# Mutating a minibinder against a bacterial DUF1330 domain-containing protein

The target is a DUF1330 domain-containing protein from bacteria.

Target sequence: MKYFMIVETNITNPSWVQEYLLKVTPLLSKFGGKYLTRTSNIELLEGDNKPQYTLVAEFSSKEKALEFYQSSDYAPYKDSRKNGSSSNYLLLPVENATA

Starting binder sequence: MSKAEKYLRKAARKLRRAKKDPNPSKDDLFEIVSLAYDAVMEYFKDEEAQAEFFELFFEAVDEFGNPKKMIRVEDKIIRKLAKKMGVDVLAELN

A model of the two together, with the target as the first chain:
């Protein structure tokens, strides 16, 4: 079963962003992840908190998504993101919805 | 020459070399994106102006497995940035 990783990010300190962008993109692909979208072109239709950036990544399984997220290679970038942003980081199954 | 302009011209020169290289390295292509990123962050001080380039940076880095595509996106970034800065980089690109 495929899984989505959905991230909503507001940057509080931008010093981490360049290295994260350049290093994590190929790292996610190494674990079988694929960015379906990454964008700052976000329209807030309701609510109080528009994220500056949102991404959706797809993984072939929950296990692959967790291997990426928990990898030692990702850990320093995960820490930098947590220290320099306010983020929601969600992992959910891609389920077939029937009408 | 401003710091932003120095980054941009260096990125353009590296892109020219990568265009002529039959097998450009991933590190060299990422350095071009890194220099263009530095130029954007140096030249534009507000978040909204910087964000205009992030979608192009995403596009370039997503092509890391396809050097020819990545180079085409990097060329688009450098030319767009030069235009926004009012800087001529033809000598560096050619």

Every structure here is predicted, and every binding outcome is inferred from those models rather than measured.

## 1. p.Phe30Met + p.Phe58Asp

What happens when two binder phenylalanines become methionine and aspartate? Predicted affinity is far lower, and the starting design remains the incumbent.

Binder Phe30, in helix 2, rests on target Pro26, while Phe58, in helix 3, lies against target Leu21, Arg38, Thr39 and Tyr53. The variant cannot be placed reliably. Burying a charge at 58 is a plausible cost, though either mutation could contribute.

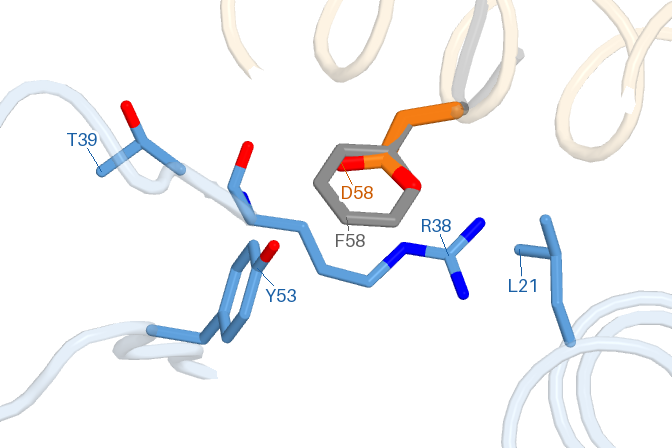
Binder p.Phe58Asp is overlaid on the incumbent's pose, with the old side chain gray, the new one orange and target Leu21, Arg38, Thr39 and Tyr53 blue. Only one of the repeated predictions is pictured each time, with dashes for its possible hydrogen bonds; a bond that most other predictions lack is treated as absent in the text.

## 2. p.Arg16Lys + p.Glu55Asn

Do lysine in helix 1 and asparagine in helix 3 make a difference? The modelled interaction is essentially unchanged, so neither is kept.

Binder position 16 has no consistent partner with either side chain. At 55, a hydrogen bond to target Thr39 gives way to one with the backbone of Ser40, apparently an even trade.

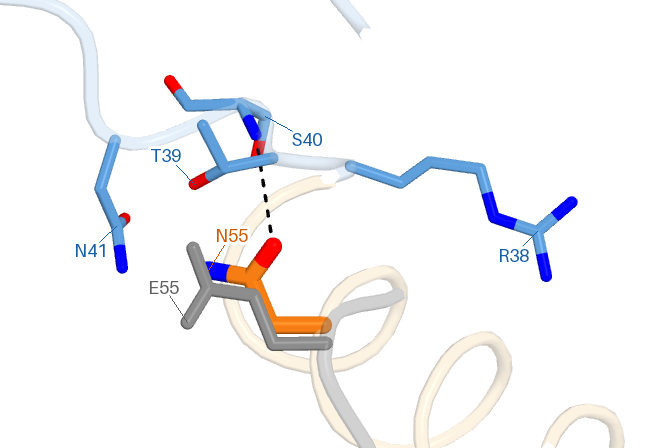
Binder p.Glu55Asn is shown with target Arg38, Thr39, Ser40 and Asn41.

## 3. p.Glu55Thr + p.Val61Met

How does helix 3 take to threonine at 55 and methionine at 61? The modelled interaction gets much weaker.

Binder Glu55 hydrogen-bonds to target Thr39, and Val61 fits against target Leu21 and Thr25. The longer methionine might crowd that spot, but the variant's placement is too uncertain to tell.

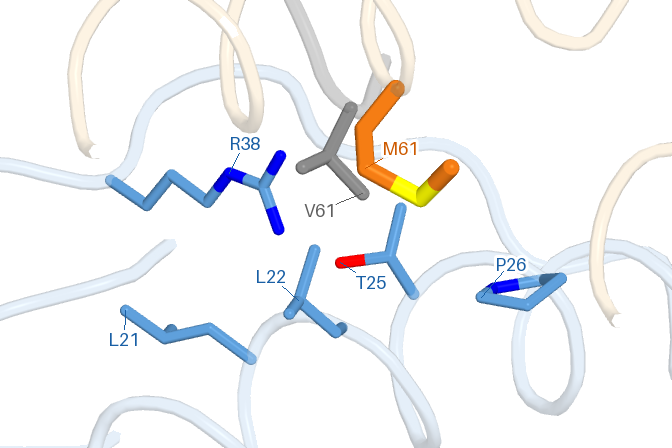
Binder p.Val61Met appears beside target Leu21, Leu22, Thr25, Pro26 and Arg38.

## 4. p.Phe30Met + p.Asp38Lys

What if methionine at 30 accompanies a charge reversal further along helix 2? Predicted affinity drops sharply.

In the incumbent, Phe30 meets target Pro26 and Asp38 hydrogen-bonds to target Gln18. The variant yields no trustworthy complex. Lysine cannot accept a hydrogen bond as aspartate does, which may matter alongside the missing ring.

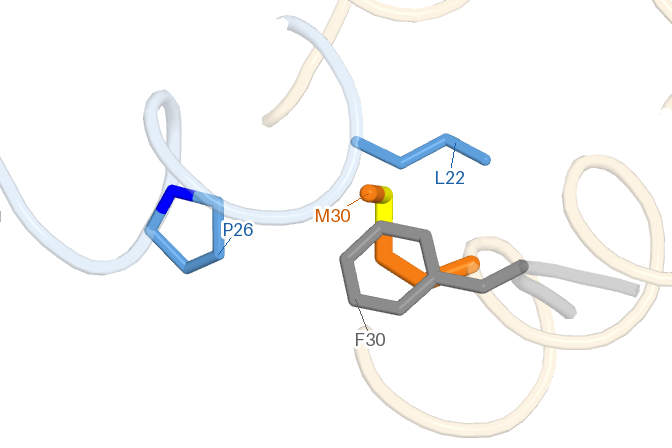
Binder p.Phe30Met is drawn with target Leu22 and Pro26.

## 5. p.Glu47Gln

What follows from neutralizing one glutamate in helix 3? Predicted affinity is lower.

Binder Glu47 hydrogen-bonds to target Gln52, and with glutamine there the docking becomes uncertain. The two side chains are nearly the same size, so the charged carboxylate, a better hydrogen-bond acceptor, is probably what counts.

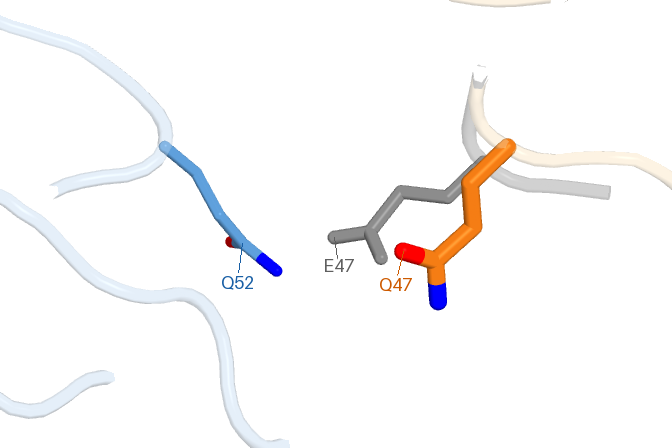
Binder p.Glu47Gln is laid onto the incumbent's pose beside target Gln52.

## 6. p.Phe58Val

How does a smaller hydrophobic residue fare at binder position 58? The modelled interaction becomes far weaker.

No dependable arrangement emerges for the variant. Valine probably cannot span target Leu21, Arg38, Thr39 and Tyr53 as the ring does. Because this mutation comes alone, it suggests that size and shape matter here beyond simply being nonpolar.

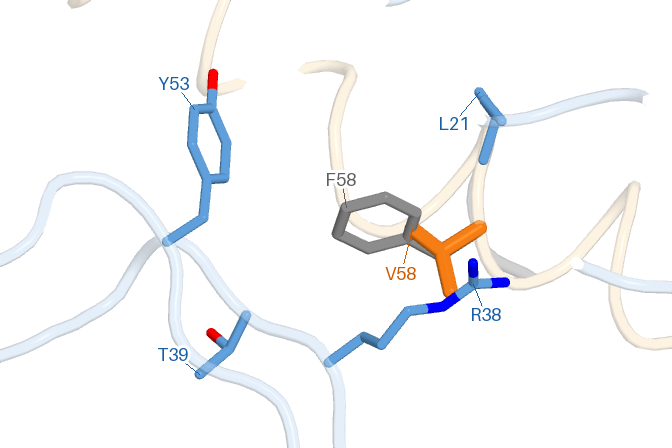
Binder p.Phe58Val is overlaid on the incumbent's pose among target Leu21, Arg38, Thr39 and Tyr53.

## 7. p.Phe30Leu + p.Ser34Gly

What comes of shrinking two residues in helix 2? Predicted affinity is higher, and this variant becomes the incumbent.

Binder Leu30 leans on target Leu22, where phenylalanine met Pro26. Gly34 gives up serine's side-chain hydrogen bond to target Gln18 but retains the backbone one, and binder Phe57 gains contact with target Leu21. Glycine usually destabilizes helices, yet here it may allow a closer approach, although the pairing leaves the credit unassigned.

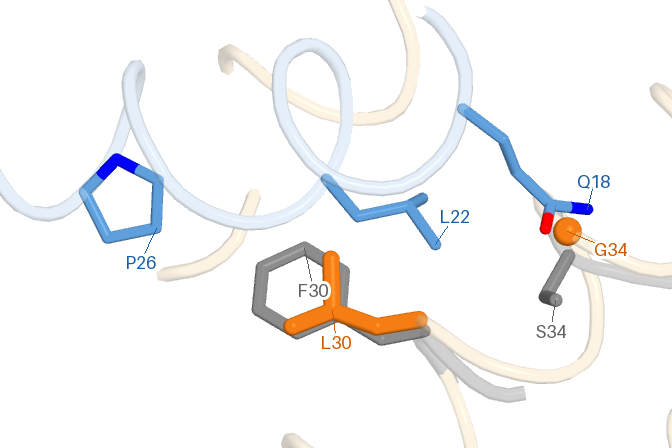
Binder p.Phe30Leu + p.Ser34Gly is shown with target Gln18, Leu22 and Pro26.

## 8. p.Leu30Val + p.Asp38Ser

And if helix 2 is trimmed at 30 and 38? The modelled interaction is much weaker than the new incumbent's.

Binder Leu30 reaches target Leu22, and Asp38 bonds to target Gln18. Either shorter replacement could fall short of its partner, but the model offers no reliable geometry to confirm this.

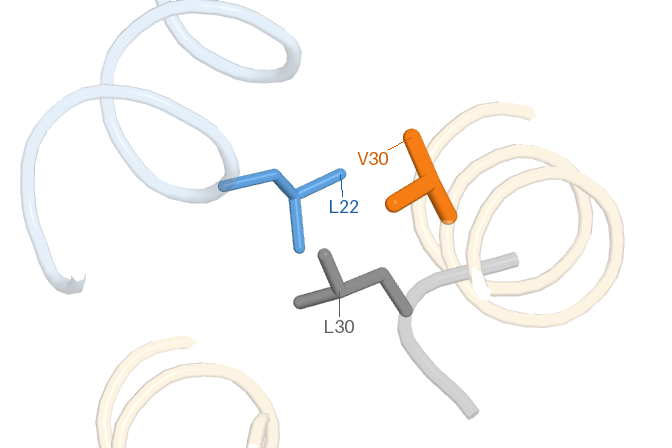
Binder p.Leu30Val appears next to target Leu22.

## 9. p.Gly34Gln + p.Glu47Phe

What do glutamine in helix 2 and phenylalanine in helix 3 bring? They bring a large fall in predicted affinity.

The backbone of binder Gly34 bonds to target Gln18, and Glu47 bonds to target Gln52. The variant's position is unresolved. Glutamine may obstruct the close approach at 34, while phenylalanine has no polar group to offer Gln52.

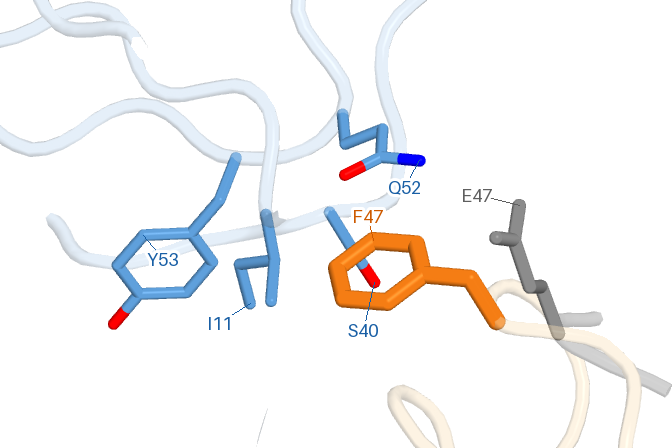
Binder p.Glu47Phe is drawn with target Ile11, Ser40, Gln52 and Tyr53.

## 10. p.Val33Tyr

How does an aromatic ring do at position 33 of helix 2? Predicted affinity is far lower.

Binder Val33 sits against target Leu22, a natural pairing of aliphatic side chains. With tyrosine, the binder finds no convincing seat, most likely because the ring needs more room than this spot allows.

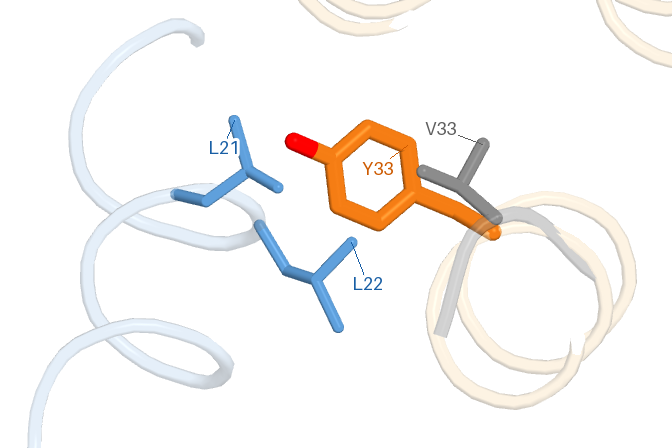
Binder p.Val33Tyr is laid onto the incumbent's pose near target Leu21 and Leu22.

## 11. p.Asp38Ser + p.Glu47Ser

What if two acidic binder residues both become serine? The modelled interaction weakens greatly.

Asp38 and Glu47 hydrogen-bond to target Gln18 and Gln52, respectively, and without them the complex is poorly defined. Serine can form hydrogen bonds too, but it may lack the reach or charge needed at one or both sites.

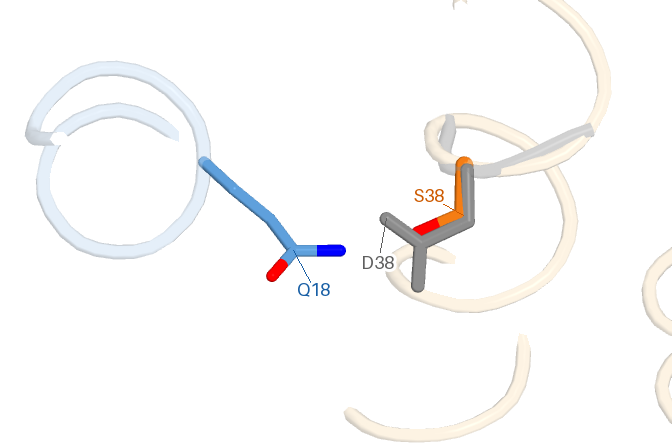
Binder p.Asp38Ser is overlaid on the incumbent's pose beside target Gln18.

## 12. p.Leu30Phe + p.Glu55Asn

What happens when phenylalanine returns to 30 together with asparagine at 55? The modelled interaction gets stronger, and both mutations join Gly34 in the incumbent.

Binder Phe30 covers target Pro26 as well as leucine's partner, Leu22. Asn55 loses glutamate's hydrogen bond and packing with target Thr39, only grazing the stretch from Arg38 to Asn41. Elsewhere, binder Phe58 picks up target Tyr53, and Phe64 picks up target Thr25. Broader aromatic packing is a reasonable explanation, though neither mutation is tested alone.

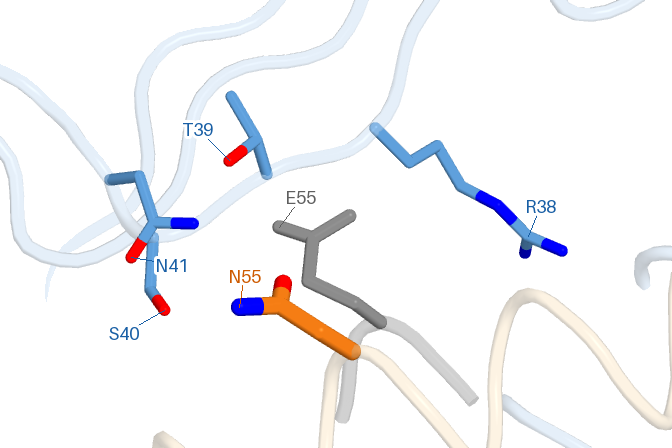
Binder p.Glu55Asn appears alongside target Arg38, Thr39, Ser40 and Asn41.

## 13. p.Gly34Ser + p.Ala51Asn

How does restoring serine at 34 combine with asparagine in helix 3? Predicted affinity falls steeply.

Binder Gly34 bonds through its backbone to target Gln18, and Ala51 just brushes target Ser40 and Tyr53. Both mutations add bulk near the target, so crowding is possible, but the variant has no credible docking to inspect.

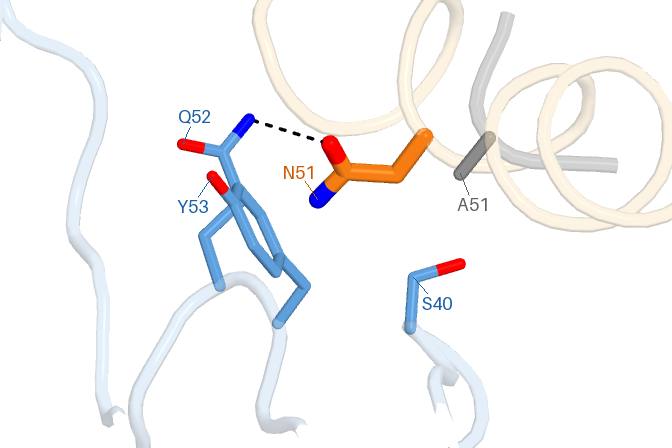
Binder p.Ala51Asn is shown with target Ser40, Gln52 and Tyr53.

## 14. p.Ala51Asp + p.Phe64Ile

What about aspartate at 51 with isoleucine in the loop after helix 3? The modelled interaction gets weaker.

Binder Asp51 trades alanine's light contacts for a hydrogen bond to target Gln52, and Tyr37 gains one to the backbone of target Pro14. However, Ile64 loses phenylalanine's hold on target Thr25, Pro26 and Ser29. Binder Phe30, Asp38 and Phe54 also lose their links to target Pro26, Gln18 and Val17, respectively. The new hydrogen bonds apparently cannot repay these losses.

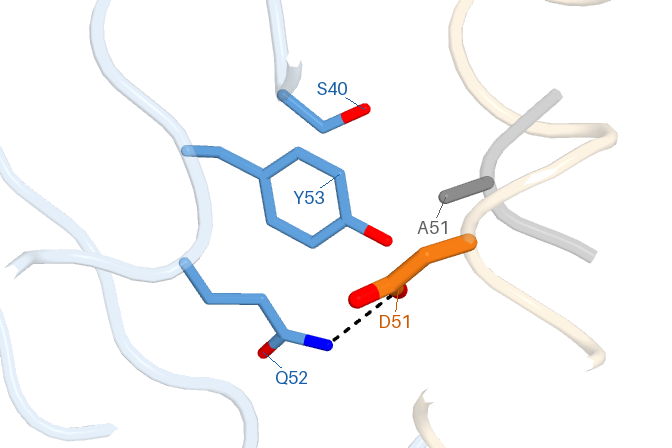
Binder p.Ala51Asp is drawn beside target Ser40, Gln52 and Tyr53.

## 15. p.Ala51Asn + p.Phe64Tyr

How do asparagine and tyrosine fare at those same positions? Predicted affinity is much lower.

The model cannot settle where this variant sits. Tyrosine's hydroxyl might disturb the ring's fit against target Thr25, Pro26 and Ser29. Yet Asn51, replacing the small alanine near target Ser40 and Tyr53, also appears in variant 13 and is equally suspect.

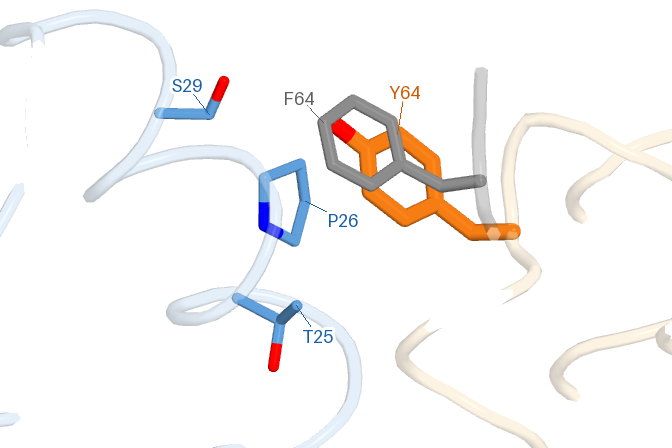
Binder p.Phe64Tyr appears with target Thr25, Pro26 and Ser29.

## 16. p.Phe54Met

What does exchanging a helix 3 phenylalanine for methionine do? The modelled interaction gets far stronger, making this variant the incumbent.

Binder Phe54 contacts target Val17 and Tyr53, and Met54 keeps both while adding Leu21. This mutation comes alone, so the gain belongs to it. A flexible, unbranched side chain probably follows this hydrophobic surface better than a rigid ring.

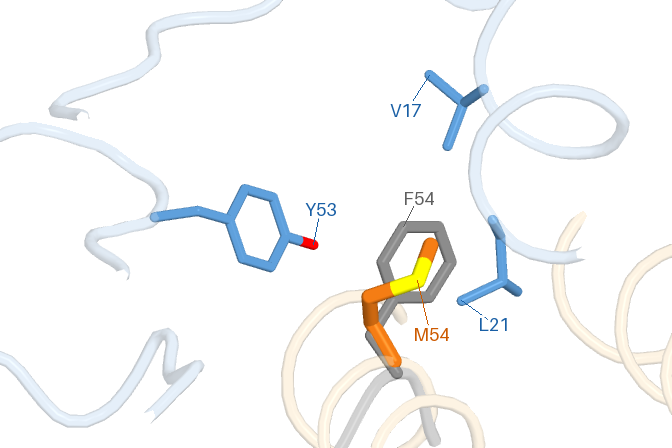
Binder p.Phe54Met is shown among target Val17, Leu21 and Tyr53.

## 17. p.Ala49Thr + p.Gly65Asp

Do threonine in helix 3 and aspartate in the following loop change anything? Predicted affinity is higher, and both are carried forward.

Neither binder position engages the target consistently, before or after, and binder Ala51 even loses a backbone hydrogen bond to target Ser40. The contacts do not explain this gain.

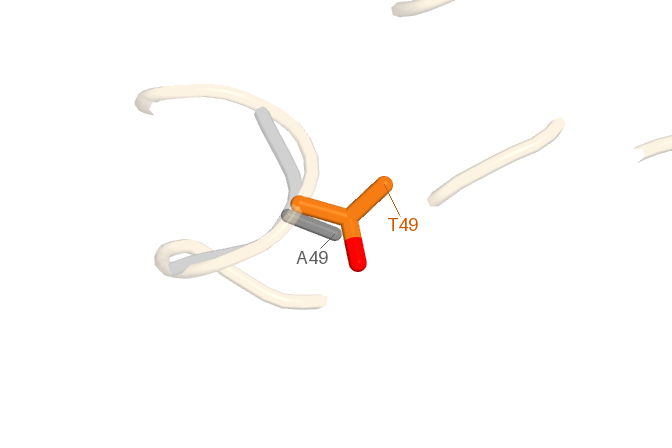
Binder p.Ala49Thr is shown with no target residue near enough to draw.

## 18. p.Asp62Lys + p.Phe64Asn

What results from a charge reversal in helix 3 plus asparagine in the loop? Predicted affinity is lower, so the incumbent stays.

Binder Asp62 forms a salt bridge with target Arg38, whereas Lys62, now of like charge, only skims Arg38 and Thr25. Asn64 reduces the ring's packing to faint contact with target Thr25 and Pro26. Binder Asn55 gains a hydrogen bond to target Asn41 and Val61 gains contact with Thr25, seemingly too little to compensate.

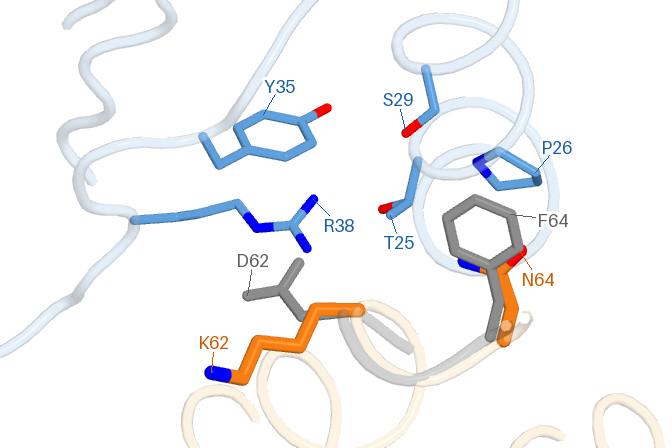
Binder p.Asp62Lys + p.Phe64Asn is drawn with target Thr25, Pro26, Ser29, Tyr35 and Arg38.

## 19. p.Phe30Lys + p.Asp65Met

How does lysine in helix 2 pair with methionine in the loop? The modelled interaction is far weaker.

Binder Lys30 still lies along target Leu22 but loses Pro26, and Phe64 lets go of target Ser29. Position 65 remains without a steady partner. Binder Ala51, Asn55 and Val61 gain contacts with target Ser40, Asn41 and Thr25, respectively. Replacing a ring with a charge on a nonpolar patch probably outweighs them, though Met65 may contribute.

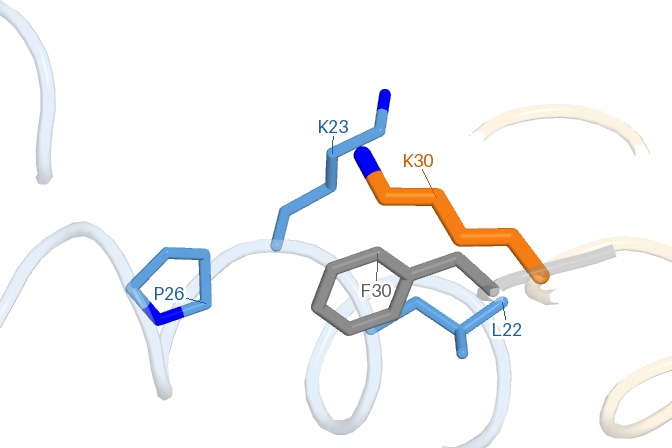
Binder p.Phe30Lys appears beside target Leu22, Lys23 and Pro26.

## What this target wants from a binder

The best design is variant 17, which carries p.Ser34Gly + p.Ala49Thr + p.Phe54Met + p.Glu55Asn + p.Gly65Asp. Its interface is modelled with confidence, and its predicted affinity is far higher than the starting design's.

Final binder sequence: MSKAEKYLRKAARKLRRAKKDPNPSKDDLFEIVGLAYDAVMEYFKDEETQAEFMNLFFEAVDEFDNPKKMIRVEDKIIRKLAKKMGVDVLAELN

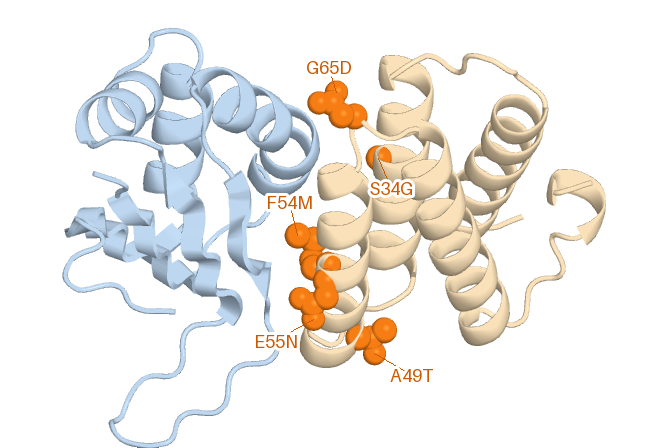
The final complex shows the target in pale blue and the binder in pale orange, with side chains that differ from the start as orange spheres.

The predictions favor a hydrophobic binder face fitted to the target's helical surface from Val17 to Ser29. Phenylalanine suits position 30 over target Leu22 and Pro26, 58 against Leu21, Arg38 and Tyr53, and 64 over Thr25, Pro26 and Ser29. Binder Tyr37 and Phe57 extend the aromatic cover, but position 54, facing target Val17 and Tyr53, does better with flexible methionine. Compact residues complete the fit: valine at 33 and 61, glycine at 34 and alanine at 51.

Around that face, the models favor binder Asp38 hydrogen-bonding to target Gln18 and Asp62 pairing with target Arg38, and they accommodate Asn55 bonding to target Ser40. Binder Glu47 seems worth keeping, although its bond to target Gln52 is not among the final contacts.

The clearest things to avoid are a bulky ring at 33, a small side chain at 58 and loss of the charge at 47. With less certainty, because the mutations come in pairs, the predictions also disfavor charge at 30 or 58, extra bulk at 34, 51 or 61, and replacing Asp38, Asp62 or Phe64.